Designing a minibinder against a Comamonas UspA domain

Our target is a UspA domain-containing protein from Comamonas, a member of the universal stress protein family.

Here is the target sequence: MYTHIMIAVDGSSESLQAVREALKLIARGLRTEIALVNVQEPASLLELATRDADAIAAAAVQAGENLMSEAAALLDAEGVGYSMEVVLGEPGSMLLEMAEDLNADMVIMGARGMGALKSAIVGSVSKTVITHCRRPVLVVRSPEEEDLAEAEAAEDAA

We start from this 65-residue minibinder with two helices: SRKQARRVIRILEHMLKMLEEARDEVIEEMERNGPSDEAEEILEILEEVIARIEQIIRRMRRRMR

The site on the target includes a helical stretch from Leu45 to Glu65, the strand from Met84 to Leu88, loop residues Pro42 and Ala43, and a further helix bearing Met94 and Glu97. Much of it is hydrophobic, with acidic side chains at Asp54, Glu65, Glu85 and Glu97. The binder's first helix runs along the strand and the helical stretch, while its second meets the region from Leu45 to Asp54.

Every structure and binding outcome here is a prediction, with no affinity measurement behind it. Each design is built on the current lead, initially the starting sequence, and compared with it. Replaced residues always belong to the binder, and the residues they touch belong to the target.

Design 1. We begin with Ile42Glu, where the second helix only grazes the target's Leu45. Computed binding is essentially unchanged, so the starting design remains the current lead. Glutamate grazes Leu45 too, suggesting that this position is peripheral enough to tolerate a charge.

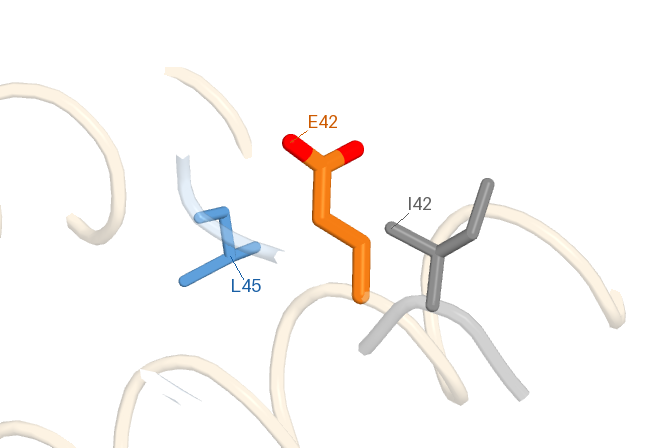
Ile42Glu beside target Leu45, with the old side chain gray, the new one orange and target residues blue. In every panel, a dashed line is a polar contact in that particular model; some don't hold up in repeat predictions, and the text doesn't count them.

Design 2. Next comes Ile11Leu + Leu12Met + Ile45Tyr + Ile56Glu. In the first helix, Ile11 rests on Ala57 and Val86 through Leu88, and Leu12 on Ala53 and Ala57. In the second, Ile45 meets Leu45 and Ile56 meets Asp54. Computed binding falls sharply, and the model cannot place the binder reliably. Glutamate near Asp54 might be repelled, but we cannot single out a cause.

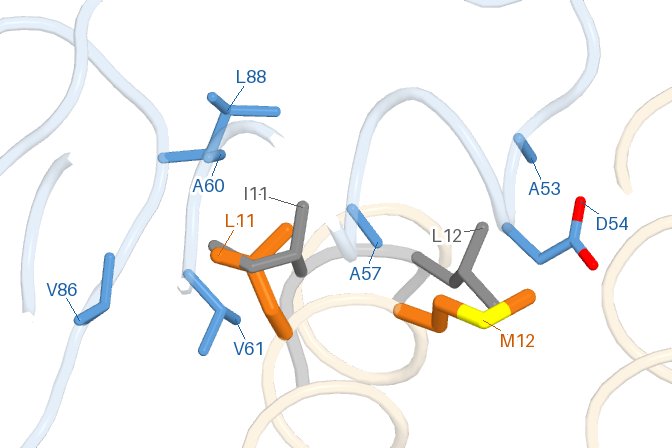
Ile11Leu and Leu12Met among target Ala53, Ala57, Val86 and Leu88.

Design 3. Leu19Ala shortens a side chain that lies against the target's Leu48. By the model, this design is less likely to bind. Alanine no longer reaches the target, and although binder Met15 picks up Ala53, binder Ile53 loses it. Position 19 probably needs enough length to cover Leu48.

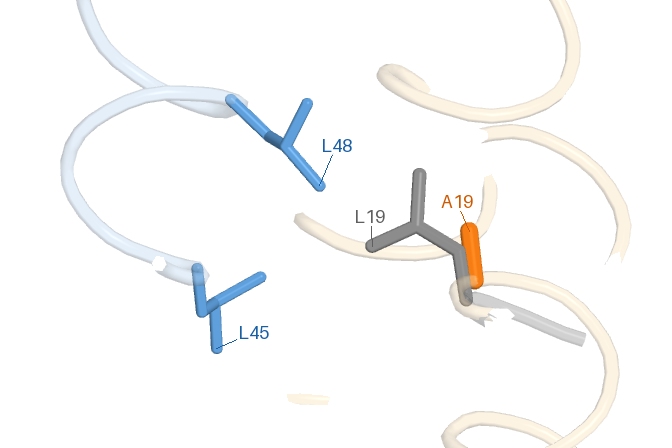
Leu19Ala near target Leu45 and Leu48.

Design 4. Met15Gln replaces a methionine nestled among the target's Leu48, Ile56, Ala57 and Leu88. Computed binding goes up, and this becomes the current lead. Glutamine still touches both leucines and adds a hydrogen bond to the backbone of Ala43. Elsewhere, binder Ile11 gains Val61 and binder Val49 gains Leu45. The amide plausibly satisfies an exposed backbone group while the carbon stem preserves some hydrophobic contact.

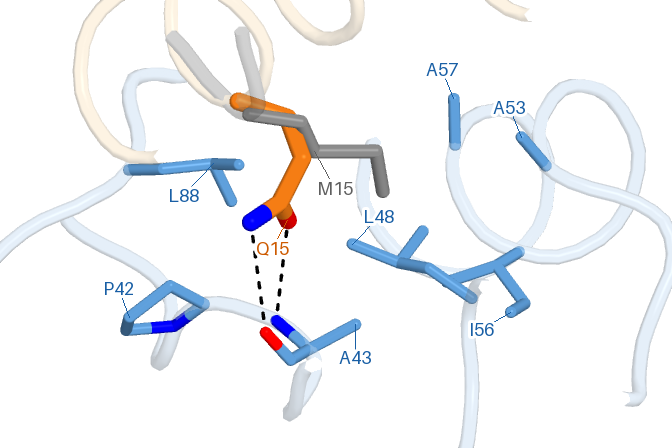
Met15Gln with target Ala43, Leu48, Ile56, Ala57 and Leu88.

Design 5. Consider Gln4Arg + Leu12Ser + Gln15Ala + Ile56Val. Gln4 brushes Val61 and Glu65, Leu12 covers Ala53, Asp54 and Ala57, Gln15 bonds to Ala43, and Ile56 touches Asp54. The model finds this design much less likely to bind and gives no dependable arrangement. Alanine cannot make glutamine's hydrogen bond, and the smaller side chains together may leave the interface underfilled.

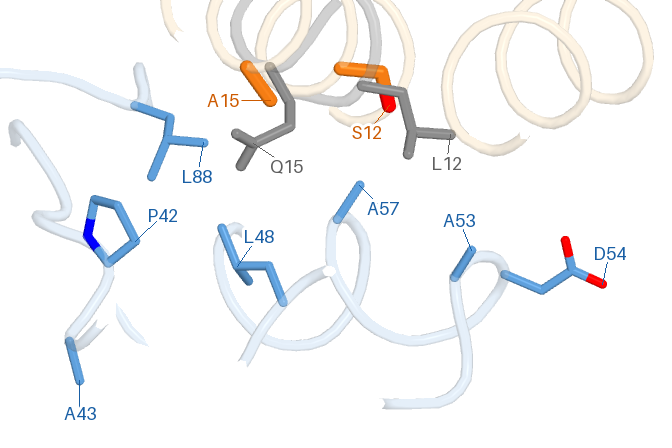
Gln15Ala and Leu12Ser near target Ala43, Leu48, Asp54 and Ala57.

Design 6. Now take Ile9Leu + Ile11Val + His14Asp + Met18Leu. Ile9 has no lasting partner, while Ile11 lies between the target's helix and strand. His14 covers Val87 and Leu88 and bonds to the Leu88 backbone, and Met18 touches Pro42 and Leu88. Computed binding drops steeply. Val11 loses Val86 and Val87, Leu18 keeps only Pro42, and Asp14 retains the hydrogen bond without the packing. Thinner coverage of the hydrophobic strand is a likely explanation.

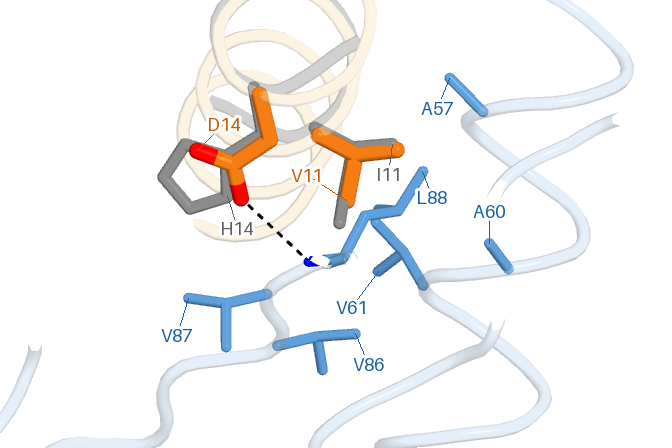
Ile11Val and His14Asp beside target Val61, Val86, Val87 and Leu88.

Design 7. In Arg10Ser + Lys17Arg + Ile45Val + Val49Thr, the original Arg10 and Lys17 form salt bridges with Glu85 and Glu97. Ile45 touches Leu45, and Val49 touches Leu45, Leu48 and Ala49. Computed binding goes down. Both salt bridges disappear, Val45 keeps its partner, and Thr49 gives up Ala49. The missing charge pairs may matter, though their share is not isolated.

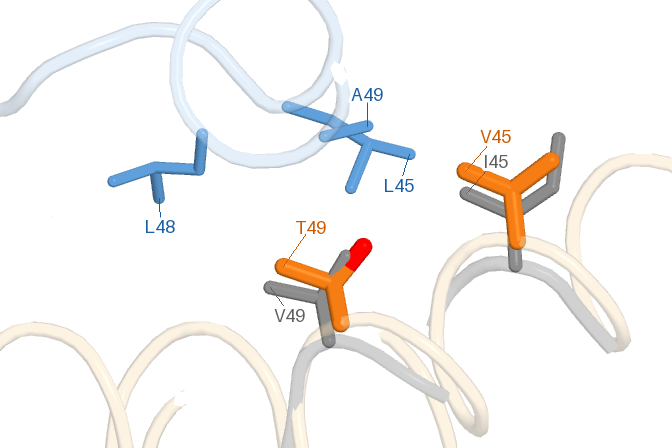
Val49Thr and Ile45Val against target Leu45, Leu48 and Ala49.

Design 8. Val8Ile enlarges a side chain sitting over the target's Ala57 and Ala58. The design is about as likely to bind, by the model, and the current lead stays. Isoleucine keeps only Ala58, so the extra carbon seems to find nothing useful to fill.

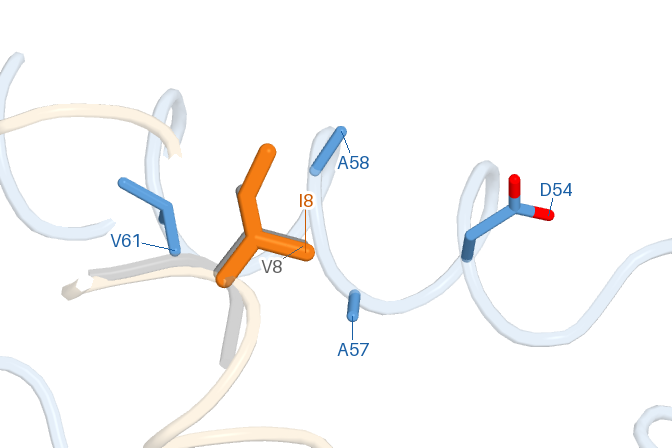
Val8Ile near target Ala57, Ala58 and Val61.

Design 9. Ile11Val now appears alone, at the residue spanning Ala57, Val61 and Val86 through Leu88. Computed binding holds steady, and the replacement is not kept. Valine retains those partners except Val87, while binder Met18 slips off Leu88. This trimming alone therefore cannot account for design 6, which points toward the other replacements there or their combination.

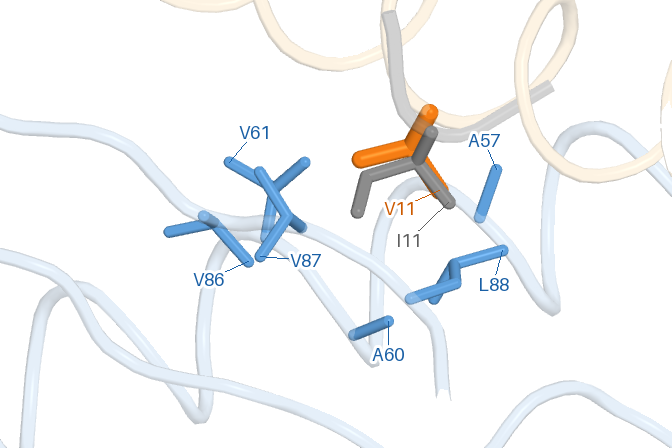
Ile11Val between target Ala57, Val61 and the Val86 to Leu88 strand.

Design 10. We turn to Gln4Arg + Arg7Phe + Arg10Leu + Lys17Gln. Gln4 skims Val61 and Glu65, Arg7 lies on Val61 and pairs with Glu65, and Arg10 and Lys17 pair with Glu85 and Glu97. This design is far less likely to bind, by the model. Arg4 takes over the bridge to Glu65 and Phe7 touches Val61, but positions 10 and 17 lose contact. Apparently, relocating one charge does not make up for neutralizing the row facing the glutamates.

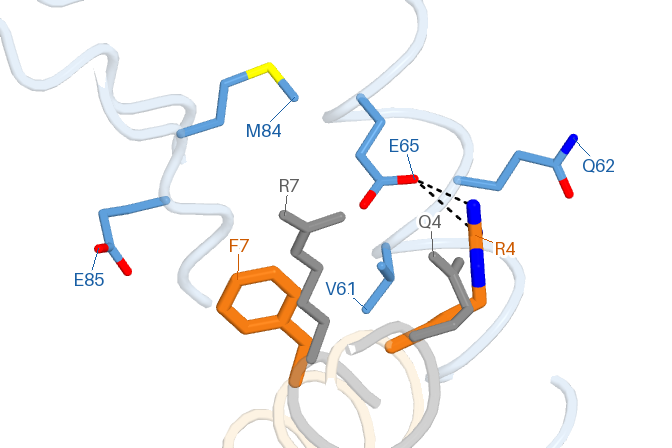
Arg7Phe and Gln4Arg near target Val61, Glu65 and Met84.

Design 11. The next set is Arg7Lys + Leu12Phe + Leu46Tyr + Ile56Leu. Arg7 meets Val61 and Glu65, Leu12 covers Ala53, Asp54 and Ala57, Leu46 touches Leu45, and Ile56 touches Asp54. Computed binding goes down a long way. Lys7 keeps the salt bridge but leaves Val61, Phe12 leaves Asp54, Tyr46 stays on Leu45, and Leu56 makes only glancing contact. With other contacts lost in both helices, the new shapes may be unsettling the overall fit.

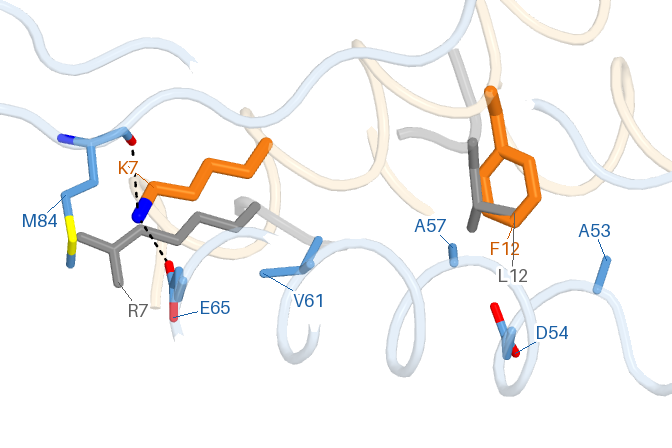
Leu12Phe and Arg7Lys with target Ala53, Ala57, Val61 and Glu65.

Design 12. Leu12Ile changes only the branching of the side chain over Ala53, Asp54 and Ala57. The model rates it less likely to bind. Isoleucine loses Ala53, binder Ile11 loses Val61, and binder Met18 loses Leu88. New hydrogen bonds from binder Gln4 and Arg7 evidently do not compensate. Branching close to the backbone may fit this spot poorly.

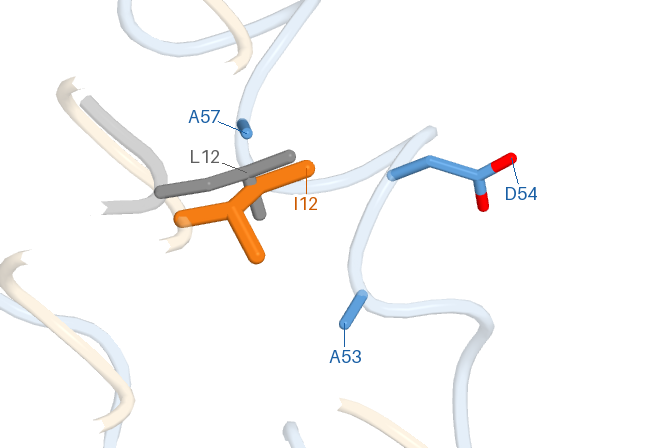
Leu12Ile over target Ala53, Asp54 and Ala57.

Design 13. Here we have Arg7Ala + His14Trp + Leu46Ile + Ile53Phe. Arg7 pairs with Glu65, His14 lies on Val87 and Leu88, Leu46 touches Leu45, and Ile53 touches Ala53. Computed binding declines. Trp14 reaches Met94 but lacks the backbone hydrogen bond, Phe53 adds Leu48, and Ile46 keeps Leu45. Ala7 cannot form the salt bridge, a loss that may help outweigh the added hydrophobic contact.

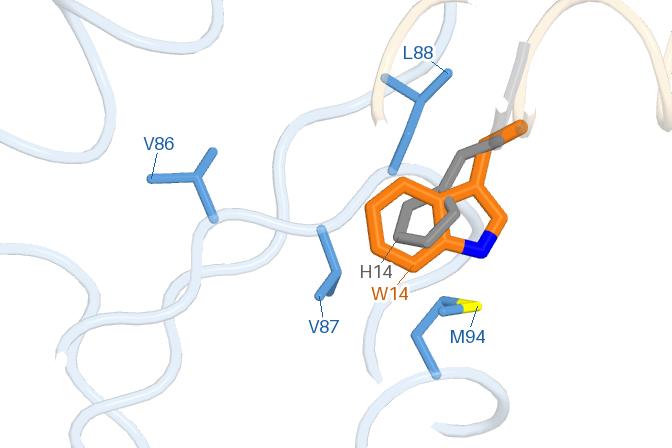
His14Trp beside target Val87, Leu88 and Met94.

Design 14. Arg10His + Leu19Gln + Leu46Phe + Ile56Asn alters the partners of Glu85, Leu48, Leu45 and Asp54, respectively. By the model, binding becomes less likely. Gln19, Phe46 and Asn56 keep those partners, and Asn56 adds a hydrogen bond to Asp52, but His10 loses contact. The missing salt bridge is one candidate cause, and a polar group against Leu48 is another.

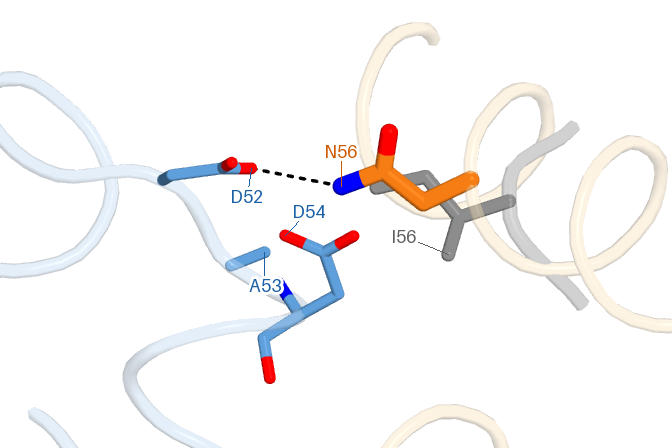
Ile56Asn near target Asp52, Ala53 and Asp54.

Design 15. Take Val8Ile + Arg10Gln + Leu12Met + His14Arg. Val8 and Leu12 rest on the target helix around Ala57, Arg10 pairs with Glu85, and His14 covers Val87 and Leu88. Computed binding plunges, leaving no trustworthy placement. Since Val8Ile was neutral alone, suspicion falls on the others, which remove a charge pair, reshape position 12 and put a charge over hydrophobic strand residues.

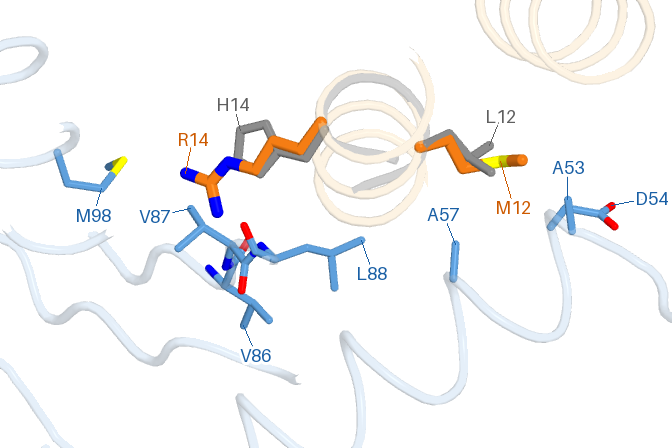
His14Arg and Leu12Met overlaid on the current lead's pose, near target Ala53, Ala57, Val87 and Leu88.

Design 16. With Arg7Glu + Arg10Ser + Ile45Leu + Arg59Tyr, we replace the arginines paired with Glu65 and Glu85, an isoleucine touching Leu45, and an arginine that brushes Asp54. The design is much less likely to bind, by the model, and its position is unresolved. Removing positive charges and adding a negative one would be expected to suit this acidic surface badly.

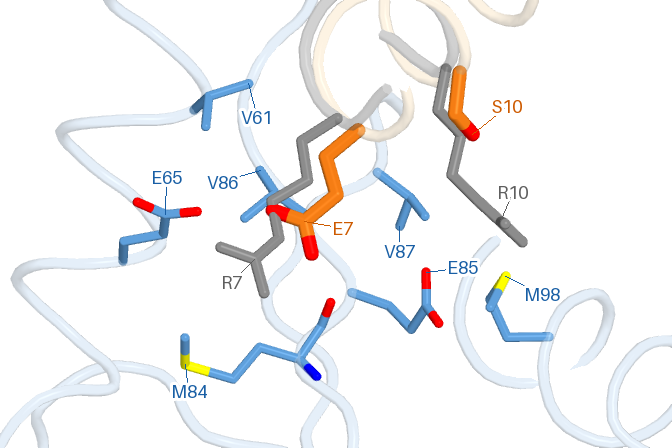
Arg7Glu and Arg10Ser overlaid on the current lead's pose, near target Glu65 and Glu85.

Design 17. Now comes Arg7Ile + Ile11Met + Met18Tyr + Ile53Leu. Arg7 pairs with Glu65, Ile11 spans helix and strand, Met18 touches Pro42 and Leu88, and Ile53 touches Ala53. Computed binding falls heavily, and the model settles on no convincing complex. The salt bridge at position 7 becomes impossible, but without contacts to inspect, the cause remains open.

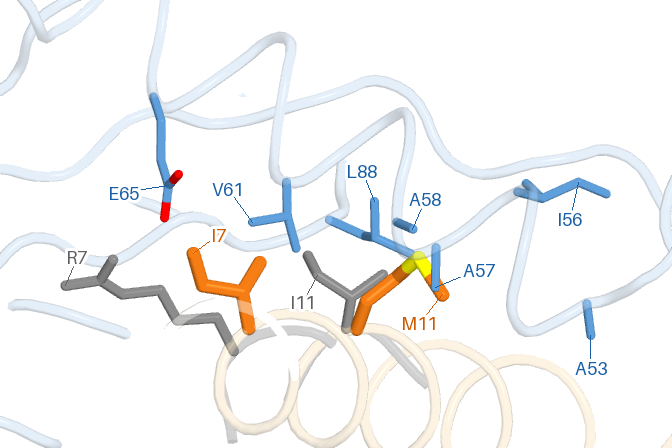
Ile11Met and Arg7Ile overlaid on the current lead's pose, near target Ala57, Val61, Glu65 and Leu88.

Design 18. Consider Leu12His + His14Leu + Lys17Arg + Met60Tyr. Leu12 covers Ala53, Asp54 and Ala57, His14 lies on the strand and bonds to the Leu88 backbone, Lys17 pairs with Glu97, and Met60 has no regular partner. This design is more likely to bind, by the model, and becomes the current lead. His12 and Tyr60 both hydrogen-bond to Asp54. Leu14 gives up the backbone bond but covers Val87, Leu88 and Met94, and Arg17 keeps the salt bridge, unlike in design 7. Donors around an aspartate and leucine on a hydrophobic patch are plausible gains, though we cannot apportion the credit.

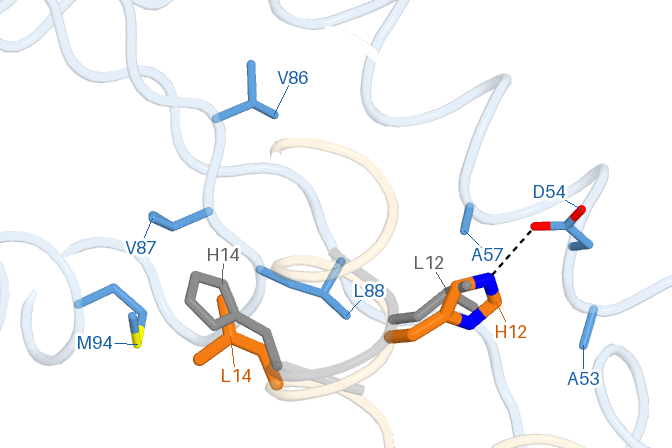
Leu12His and His14Leu with target Asp54, Ala57, Val87, Leu88 and Met94.

Design 19. We revisit Val8Ile, with the valine now resting on Ala58 and Val61. Computed binding stays level, and the current lead is retained. Isoleucine touches the same residues, again suggesting that extra bulk adds little here.

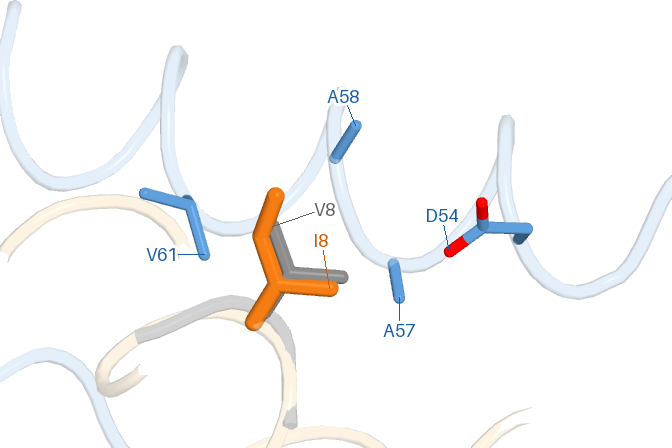
Val8Ile against target Ala58 and Val61.

The best overall is design 18, carrying Leu12His + His14Leu + Met15Gln + Lys17Arg + Met60Tyr relative to the start. By the model, it is far more likely to bind than the starting design, and its interface is predicted with confidence.

Here is its sequence: SRKQARRVIRIHELQLRMLEEARDEVIEEMERNGPSDEAEEILEILEEVIARIEQIIRRYRRRMR

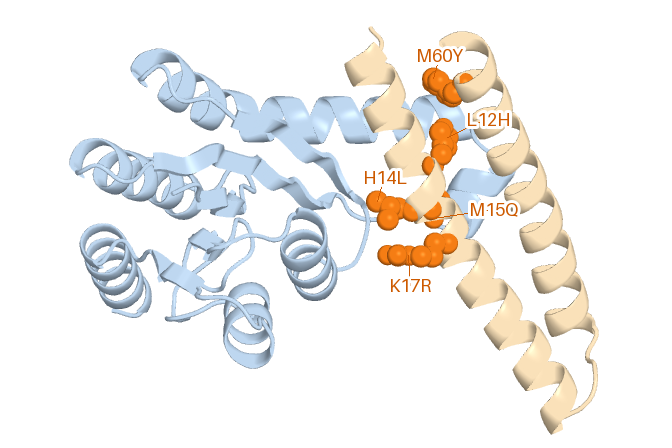
The final complex, with the target pale blue, the binder pale orange and side chains that differ from the start as orange spheres.

So what does this target want? The predictions favor a hydrophobic center on the binder's first helix: valine or isoleucine at 8 and 11, and leucine at 14, covering the target's Ala57, Ala58, Val61 and strand. Binder Met18 and Leu19 extend that surface to Pro42 and Leu48, while Ile45, Leu46 and Val49 in the second helix gather around the target's Leu45.

They also favor polar groups with definite partners. The clearest case is binder Gln15, which reaches the target's Ala43 backbone. Binder His12 and Tyr60 bond to Asp54, and arginines at 7, 10 and 17 meet Glu65, Glu85 and Glu97, though this support comes from combined replacements.

The predictions argue against alanine at 19 and isoleucine at 12 and, less directly, against removing those positive charges or placing a charge at 14.